The target is the anti-sigma factor antagonist from Leptospira.

Target sequence: MDYTEESENGNLLLHLEGNLDMLNAGILKERMLEAVKTNYTYIILDLSNVGFVDSSGFGLLILINEKLKNLGKNKLRIANVSRSVQQVFRISKISEVVDVFPTVEEALH

Starting minibinder sequence: PSEDLRILLAERADARRNLPYLQRRLPRLKRAYGEAIAAGESEGAIARARLRVEVGPDEIAAQLKAIRMLEKLIAEELA

A model of the two together, with the target as the first chain:
Amino acid sequence: MDYTEESENGNLLLHLEGNLDMLNAGILKERMLEAVKTNYTYIILDLSNVGFVDSSGFGLLILINEKLKNLGKNKLRIANVSRSVQQVFRISKISEVVDVFPTVEEALH
Amino acid sequence: PSEDLRILLAERADARRNLPYLQRRLPRLKRAYGEAIAAGESEGAIARARLRVEVGPDEIAAQLKAIRMLEKLIAEELA
């Protein structure tokens, strides 16, 4: 799992590449945990280059979102979920835990 | 079984395999943190090792929540 980042109008945007699971999330997880403590308005994950998310990836999303919630911060935002990942998100109801948007532009709104 | 049920069962199996990995990893992270201190590693390395230990229980809790969500959905699909 690799990522690049941008900061825009007090938001953090992370462009993910690869598979989202807890085993591969090492540096990404540490960056997100640091970002939770930083005063960003929204933390946004761009999943346009993510081909697979499994239940350990769900665990990561839940972990970060719970930490944001405990600090009284806005929910984690997810954008550009591929059709195959959308199906898994729908069936697993992860969209009830985090906020999902069709595009990064909408997630920045 | 339906396609939705097949996906849910596969995700639950994966989550159930990952949980004991996280549980076994936590004591290993605690040892690595103690070893980093004893070896006099950099402040940054020690801080990263400490963070991994601190977050470990929360990772386990998040994976358990994912399992509970999947178990509920599987039960609803079978009803």

Every structure and every effect on binding described here is computed, not measured.

What happens on changing the binder's valine 55 to methionine, where the valine rests against the target's Leu33 and Leu63? Predicted affinity is much lower, and the starting design remains the baseline. Met55 keeps Leu33 but loses Leu63, suggesting that a compact side chain fits better between these leucines.

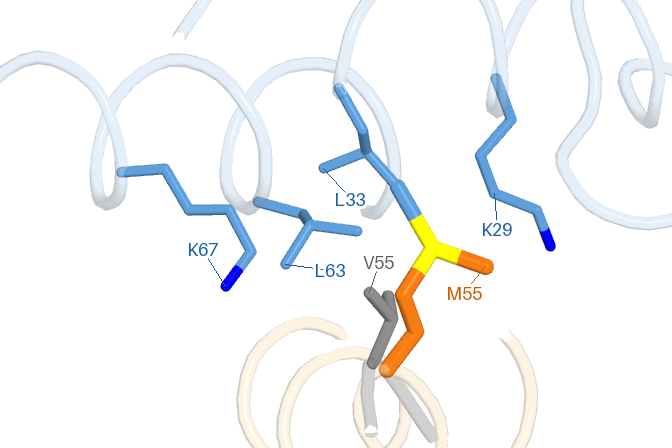
Binder valine 55 to methionine near target Leu33 and Leu63, with the old side chain gray, the new one orange and target residues blue. Only one of the repeated predictions is pictured each time, with dashes for its possible hydrogen bonds; the text goes by what most predictions agree on, which may be fewer bonds.

In the binder's first helix, Glu11 hydrogen bonds with target Ser55 and lies against Phe58. What does changing glutamate 11 to aspartate do? The design is inferior by the score. Asp11 only grazes the target, probably because it is too short to reach this largely nonpolar patch.

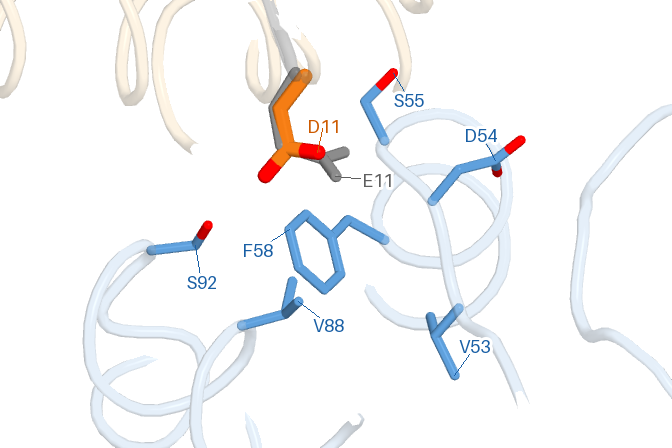
Binder glutamate 11 to aspartate, with target Ser55, Phe58, Val88 and Ser92.

How about arginine 48 to isoleucine, at a second-helix position that just brushes target Glu30? Predicted affinity is lower. Ile48 brushes the same residue, so the contacts do not explain the loss.

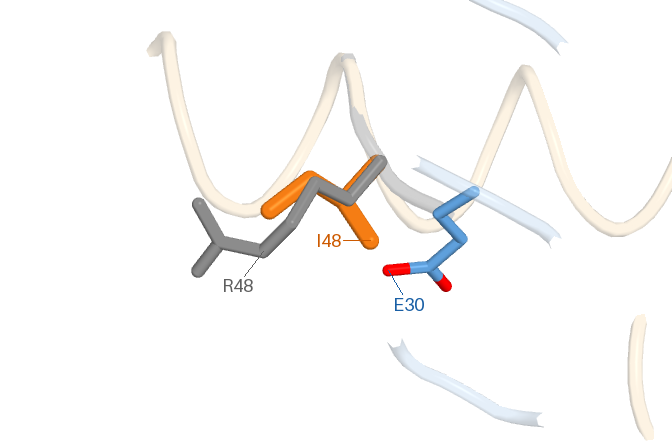
Binder arginine 48 to isoleucine beside target Glu30.

The binder's Glu3 makes only marginal contact with target Gln87. What comes of glutamate 3 to aspartate? Predicted affinity is about the same, and the baseline stays. Asp3 has no steady contact with the target, which suggests that the original contributes little.

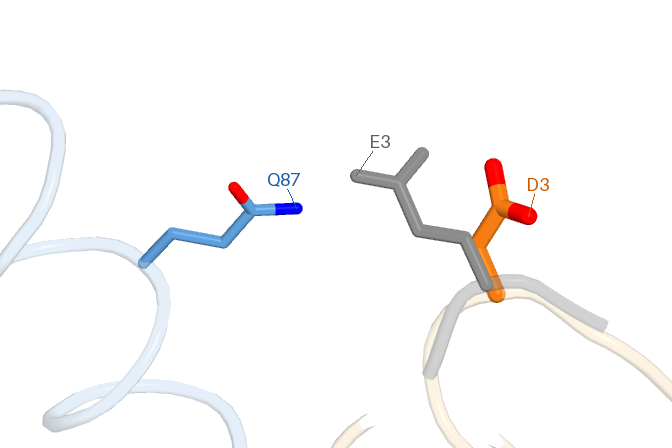
Binder glutamate 3 to aspartate near target Gln87.

What is the effect of aspartate 4 to glutamate, given that the binder's Asp4 forms a salt bridge with target Arg90 and touches Ile91? The two designs are roughly level by the score, so Asp4 stays. Glu4 keeps Ile91 but loses the bridge, which therefore seems dispensable.

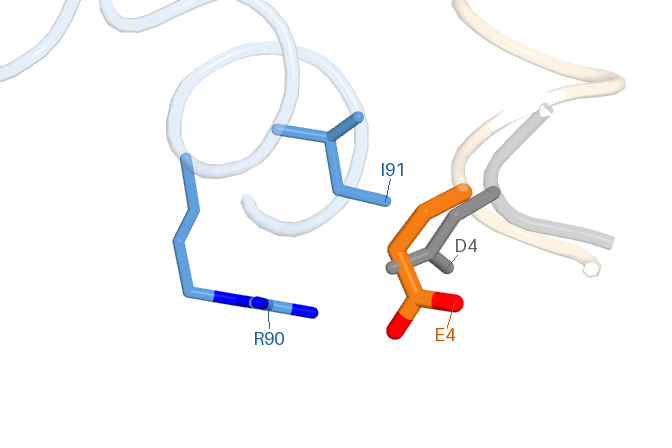
Binder aspartate 4 to glutamate, with target Arg90 and Ile91.

The binder's Lys65 lies along target Ile62 and forms a salt bridge with Glu66. How does lysine 65 to methionine fare? It is inferior by the score. Met65 touches both residues but cannot pair charges, and contacts shift elsewhere, including the loss of a hydrogen bond from the binder's Glu11 backbone to target Ser55. Either those shifts or a nonpolar tip beside target Glu66 could be responsible.

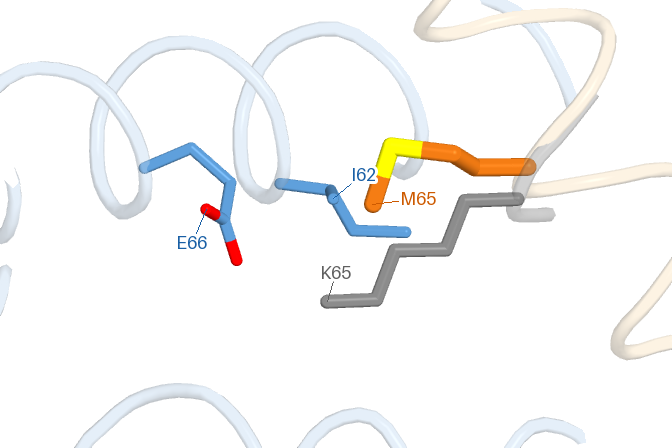
Binder lysine 65 to methionine beside target Ile62 and Glu66.

And aspartate 14 to glutamine, where the binder's aspartate hydrogen bonds to target Ser55 but sits against the like-charged Asp54? Predicted affinity hardly moves, and the substitution is not kept. Gln14 still touches target Asp54, without the repulsion but also without the hydrogen bond, so the two effects may cancel.

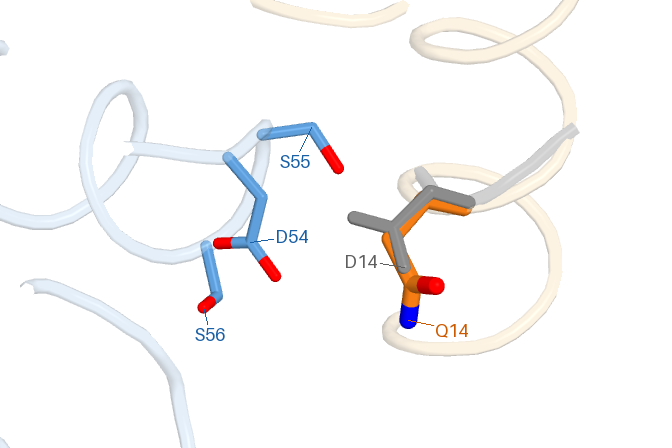
Binder aspartate 14 to glutamine, with target Asp54, Ser55 and Ser56.

Back at the binder position that skims target Gln87, what does glutamate 3 to methionine do? The result is comparable by the score, and Glu3 stays. Met3 also only skims that residue, so this position is probably too peripheral for its chemistry to matter much.

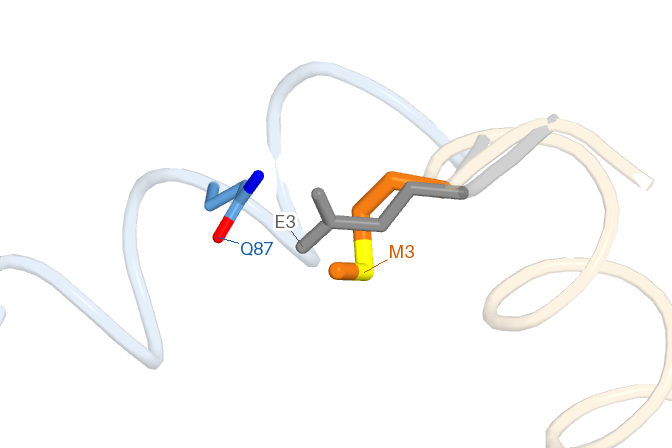
Binder glutamate 3 to methionine near target Gln87.

The binder's Glu59 touches target Met22 and forms a salt bridge with Lys29. What follows from glutamate 59 to proline? Predicted affinity is far lower, and the binder can no longer be placed reliably on the target. Proline removes the charge and tends to break a helix, and this trial cannot separate those possible causes.

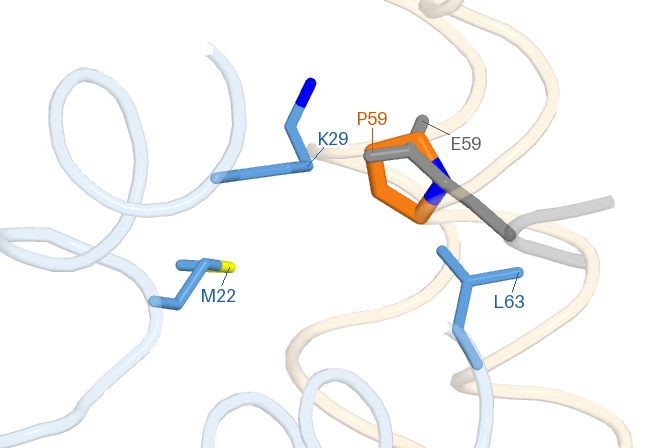
Binder glutamate 59 to proline, with target Met22, Lys29 and Leu63.

What about alanine 62 to methionine, where the binder's alanine meets target Gly59, Ile62 and Leu63? This design is far inferior by the score, and no dependable bound arrangement emerges. The helices probably approach so closely over the target's glycine that a long side chain has no room.

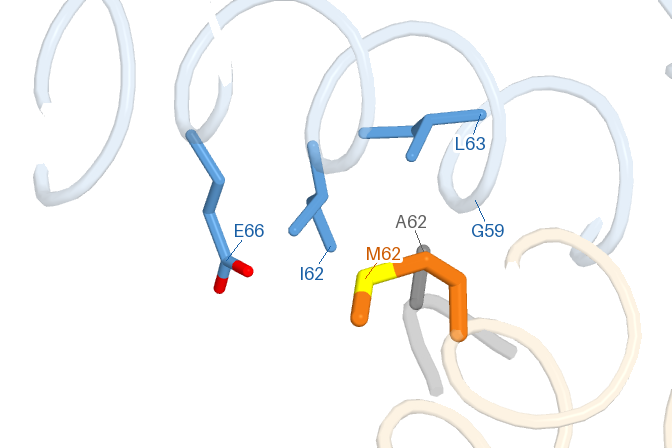
Binder alanine 62 to methionine, with target Gly59, Ile62 and Leu63.

How does the binder respond to aspartate 4 to asparagine, again at the contact with target Arg90 and Ile91? Predicted affinity is essentially unchanged, and the baseline is still the starting design. Asn4 holds on to Ile91 without the salt bridge, and some contacts rearrange elsewhere. As with glutamate, the charge pair appears to add little.

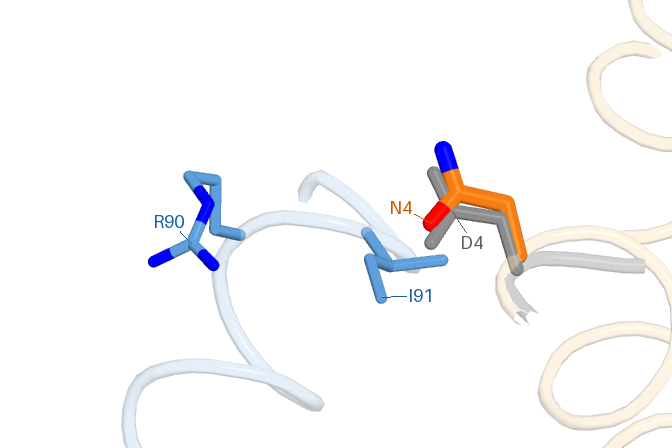
Binder aspartate 4 to asparagine beside target Arg90 and Ile91.

The binder's Gln63 hydrogen bonds to the backbone of target Ser55. What does glutamine 63 to methionine bring? Predicted affinity is higher, and this design becomes the baseline. Met63 rests against target Ser56, while binder Glu11 loses its backbone hydrogen bond to target Ser55 and binder Asp14 eases off target Asp54. A nonpolar side chain may be cheaper to bury here than an amide, which must shed water to make its bond.

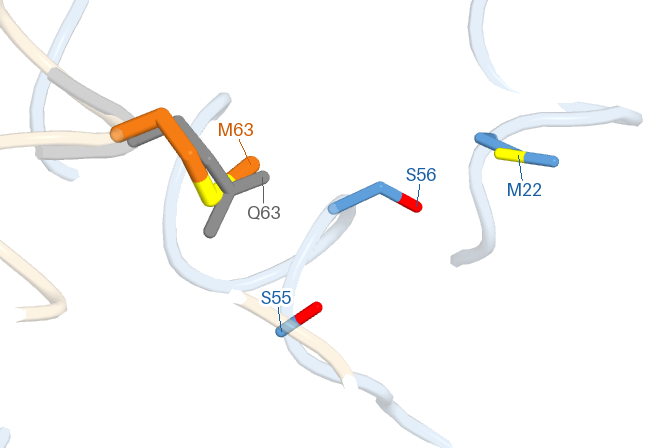
Binder glutamine 63 to methionine, with target Met22, Ser55 and Ser56.

What of leucine 51 to methionine, where the binder's leucine scarcely reaches target Glu30? It roughly ties with the baseline by the score and is set aside. Met51 makes fuller contact with Glu30, but a nonpolar chain against a charged residue probably earns little.

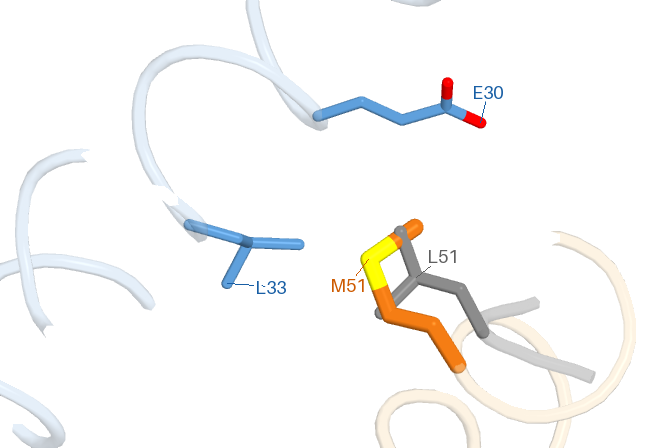
Binder leucine 51 to methionine near target Glu30 and Leu33.

In the current baseline, the binder's Glu11 leans on target Phe58. How does glutamate 11 to methionine turn out? It is superior by the score and joins Met63 in the baseline. Met11 reaches target Phe58, Val88 and Ser92. Nearby, binder Asn18 gains a hydrogen bond to target Ser56, and the backbone of binder Ala15 loses its bond to target Ser55. Taken with the aspartate trial, this suggests that the patch rewards reach and prefers a nonpolar side chain.

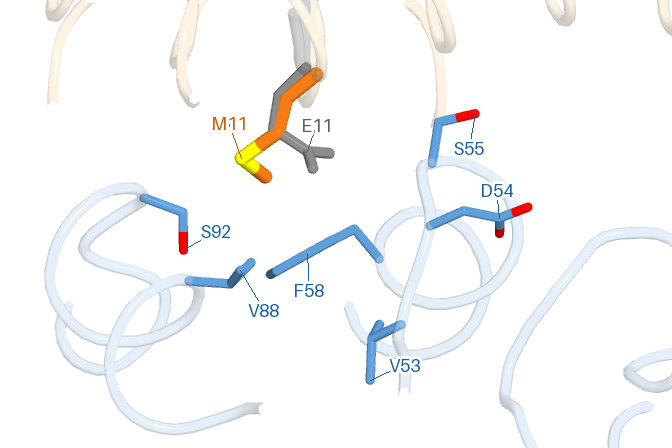
Binder glutamate 11 to methionine, with target Phe58, Val88 and Ser92.

The binder's Asp58 lies against target Lys67 in a salt bridge. What is the result of aspartate 58 to isoleucine? Predicted affinity is much lower. Ile58 touches target Leu63 instead of the lysine, and binder Ala62 loses contact with target Ile62. The new hydrophobic contact apparently cannot make up for the lost charge pair and disturbed packing.

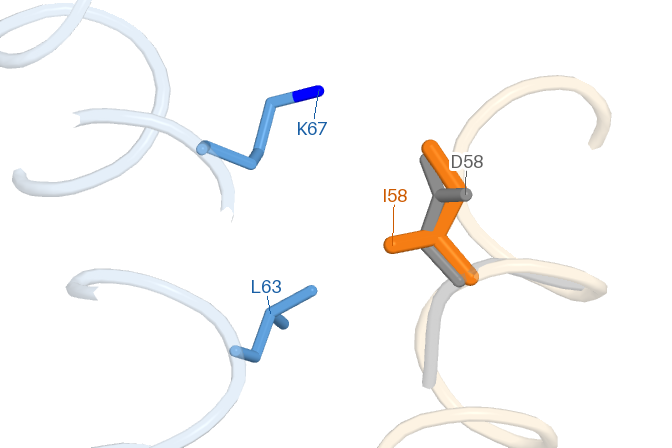
Binder aspartate 58 to isoleucine beside target Leu63 and Lys67.

And aspartate 58 to methionine, replacing the same partner of target Lys67? The design is inferior by the score, so Asp58 stays. Met58 touches both Leu63 and Lys67 on the target but forms no salt bridge. Its flexibility may explain why it costs less than isoleucine, while both trials point to the value of the negative charge.

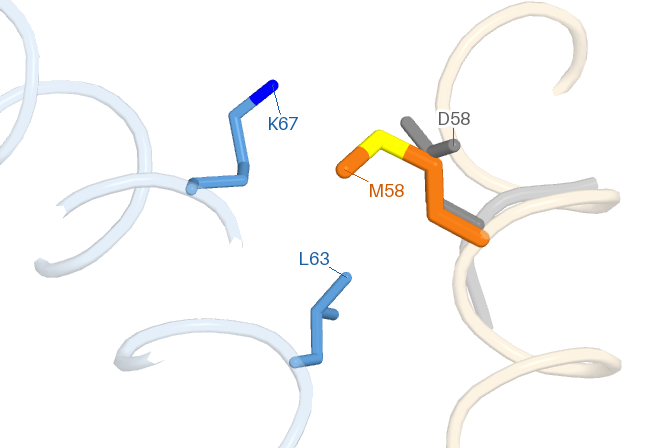
Binder aspartate 58 to methionine beside target Leu63 and Lys67.

What does arginine 48 to methionine do at the binder's glancing contact with target Glu30? Predicted affinity stays about level, and Arg48 is retained. Met48 settles against the glutamate. A positive charge thus seems unnecessary here, and the closer contact may supply something that isoleucine does not, although the two trials use different baselines.

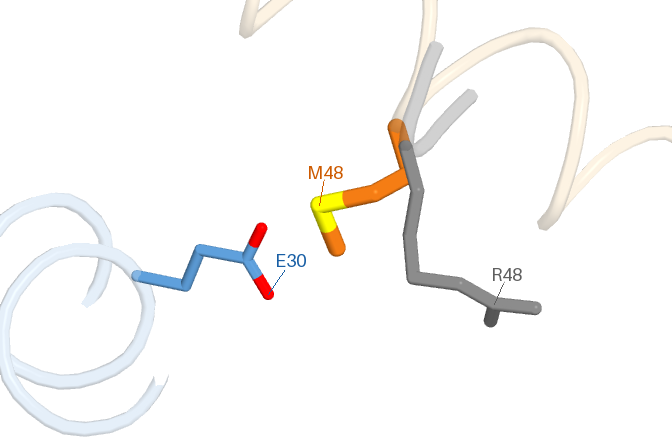
Binder arginine 48 to methionine near target Glu30.

The binder's Ala66 makes only faint contact with target Ile62. How does alanine 66 to phenylalanine fare? Predicted affinity is higher, and the substitution is carried into the baseline. Phe66 lies against target Ser55, Phe58 and Ile62, although binder Met11 loses touch with target Val88. The ring probably covers hydrophobic surface that alanine leaves open.

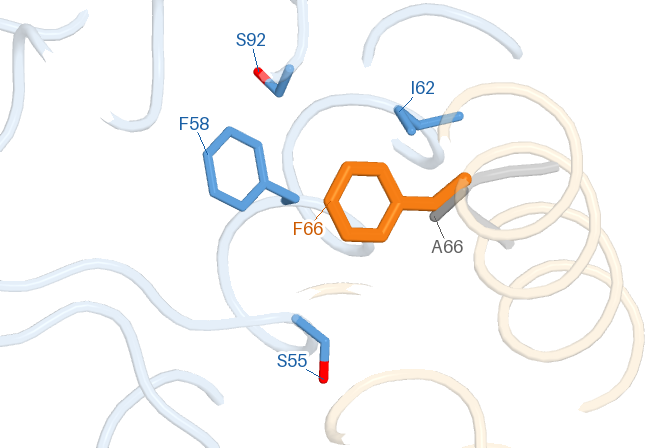
Binder alanine 66 to phenylalanine, with target Ser55, Phe58 and Ile62.

What happens with lysine 65 to glutamine, now that the binder's lysine sits near the like-charged target Lys69 as well as touching Ile62 and pairing with Glu66? There is no clear difference by the score, so Lys65 stays. Gln65 keeps target Ile62 and gives up both the attraction and the repulsion, which may balance. The lost salt bridge alone may therefore not explain the methionine result on the earlier baseline, and a polar tip could be what matters.

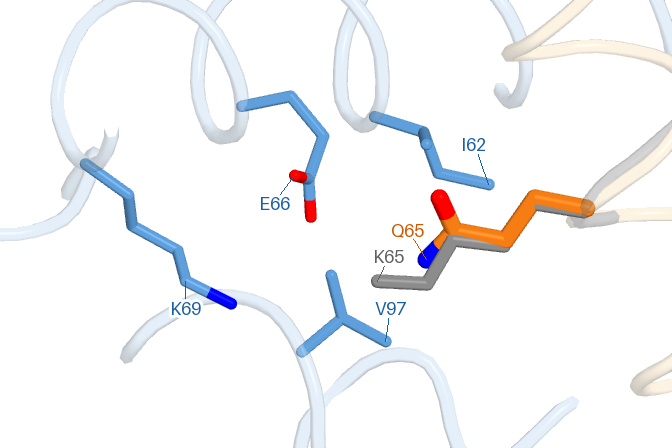
Binder lysine 65 to glutamine, with target Ile62, Glu66 and Lys69.

Which design is best overall? It combines glutamine 63 to methionine, glutamate 11 to methionine and alanine 66 to phenylalanine. Its predicted affinity is much higher than that of the starting design, and its interface is modelled with confidence.

Final sequence: PSEDLRILLAMRADARRNLPYLQRRLPRLKRAYGEAIAAGESEGAIARARLRVEVGPDEIAAMLKFIRMLEKLIAEELA

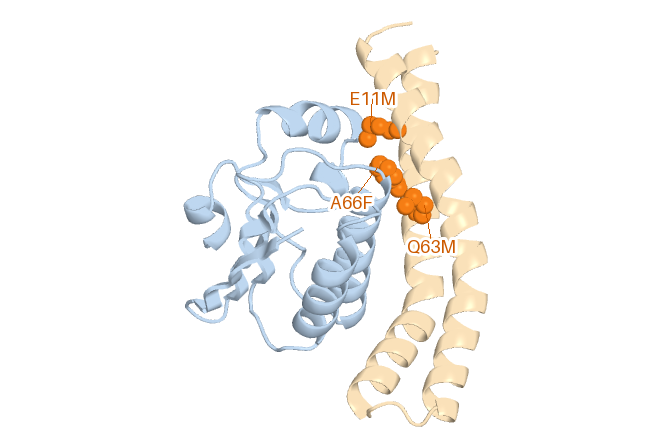
The whole final complex, with the target pale blue, the binder pale orange and the side chains that differ from the start as orange spheres.

What does this target want from a binder? The predictions favor sizeable nonpolar side chains around the target's Ser55, Phe58 and Ile62, supplied by methionine at binder positions 11 and 63 and phenylalanine at 66. Close by they favor compact ones, with binder Ala62 against target Ile62 and Leu63, and binder Val55 between target Leu33 and Leu63. They also favor acidic residues opposite the target's lysines: binder Asp58 at Lys67 and, less certainly because only proline is tried in its place, binder Glu59 at Lys29. Binder position 65 seems best served by a long side chain with a polar end.

The modelled interface also includes binder Ile7 and Leu8 on target Ile91, binder Met69 on target Val97, binder Leu73 on target Ser92 and Lys93, and hydrogen bonds from binder Asn18 to target Ser55 and Ser56, though no trial tests these. Binder positions 3, 4, 14 and 51 tolerate the substitutions tried without gaining from them, and position 48 accepts methionine but fares worse with isoleucine. The predictions argue against lengthening the binder's side chains at 55 or 62, putting a short acid at 11, trading the charge at 58 for a hydrophobic contact, or placing proline within the binding helix at 59.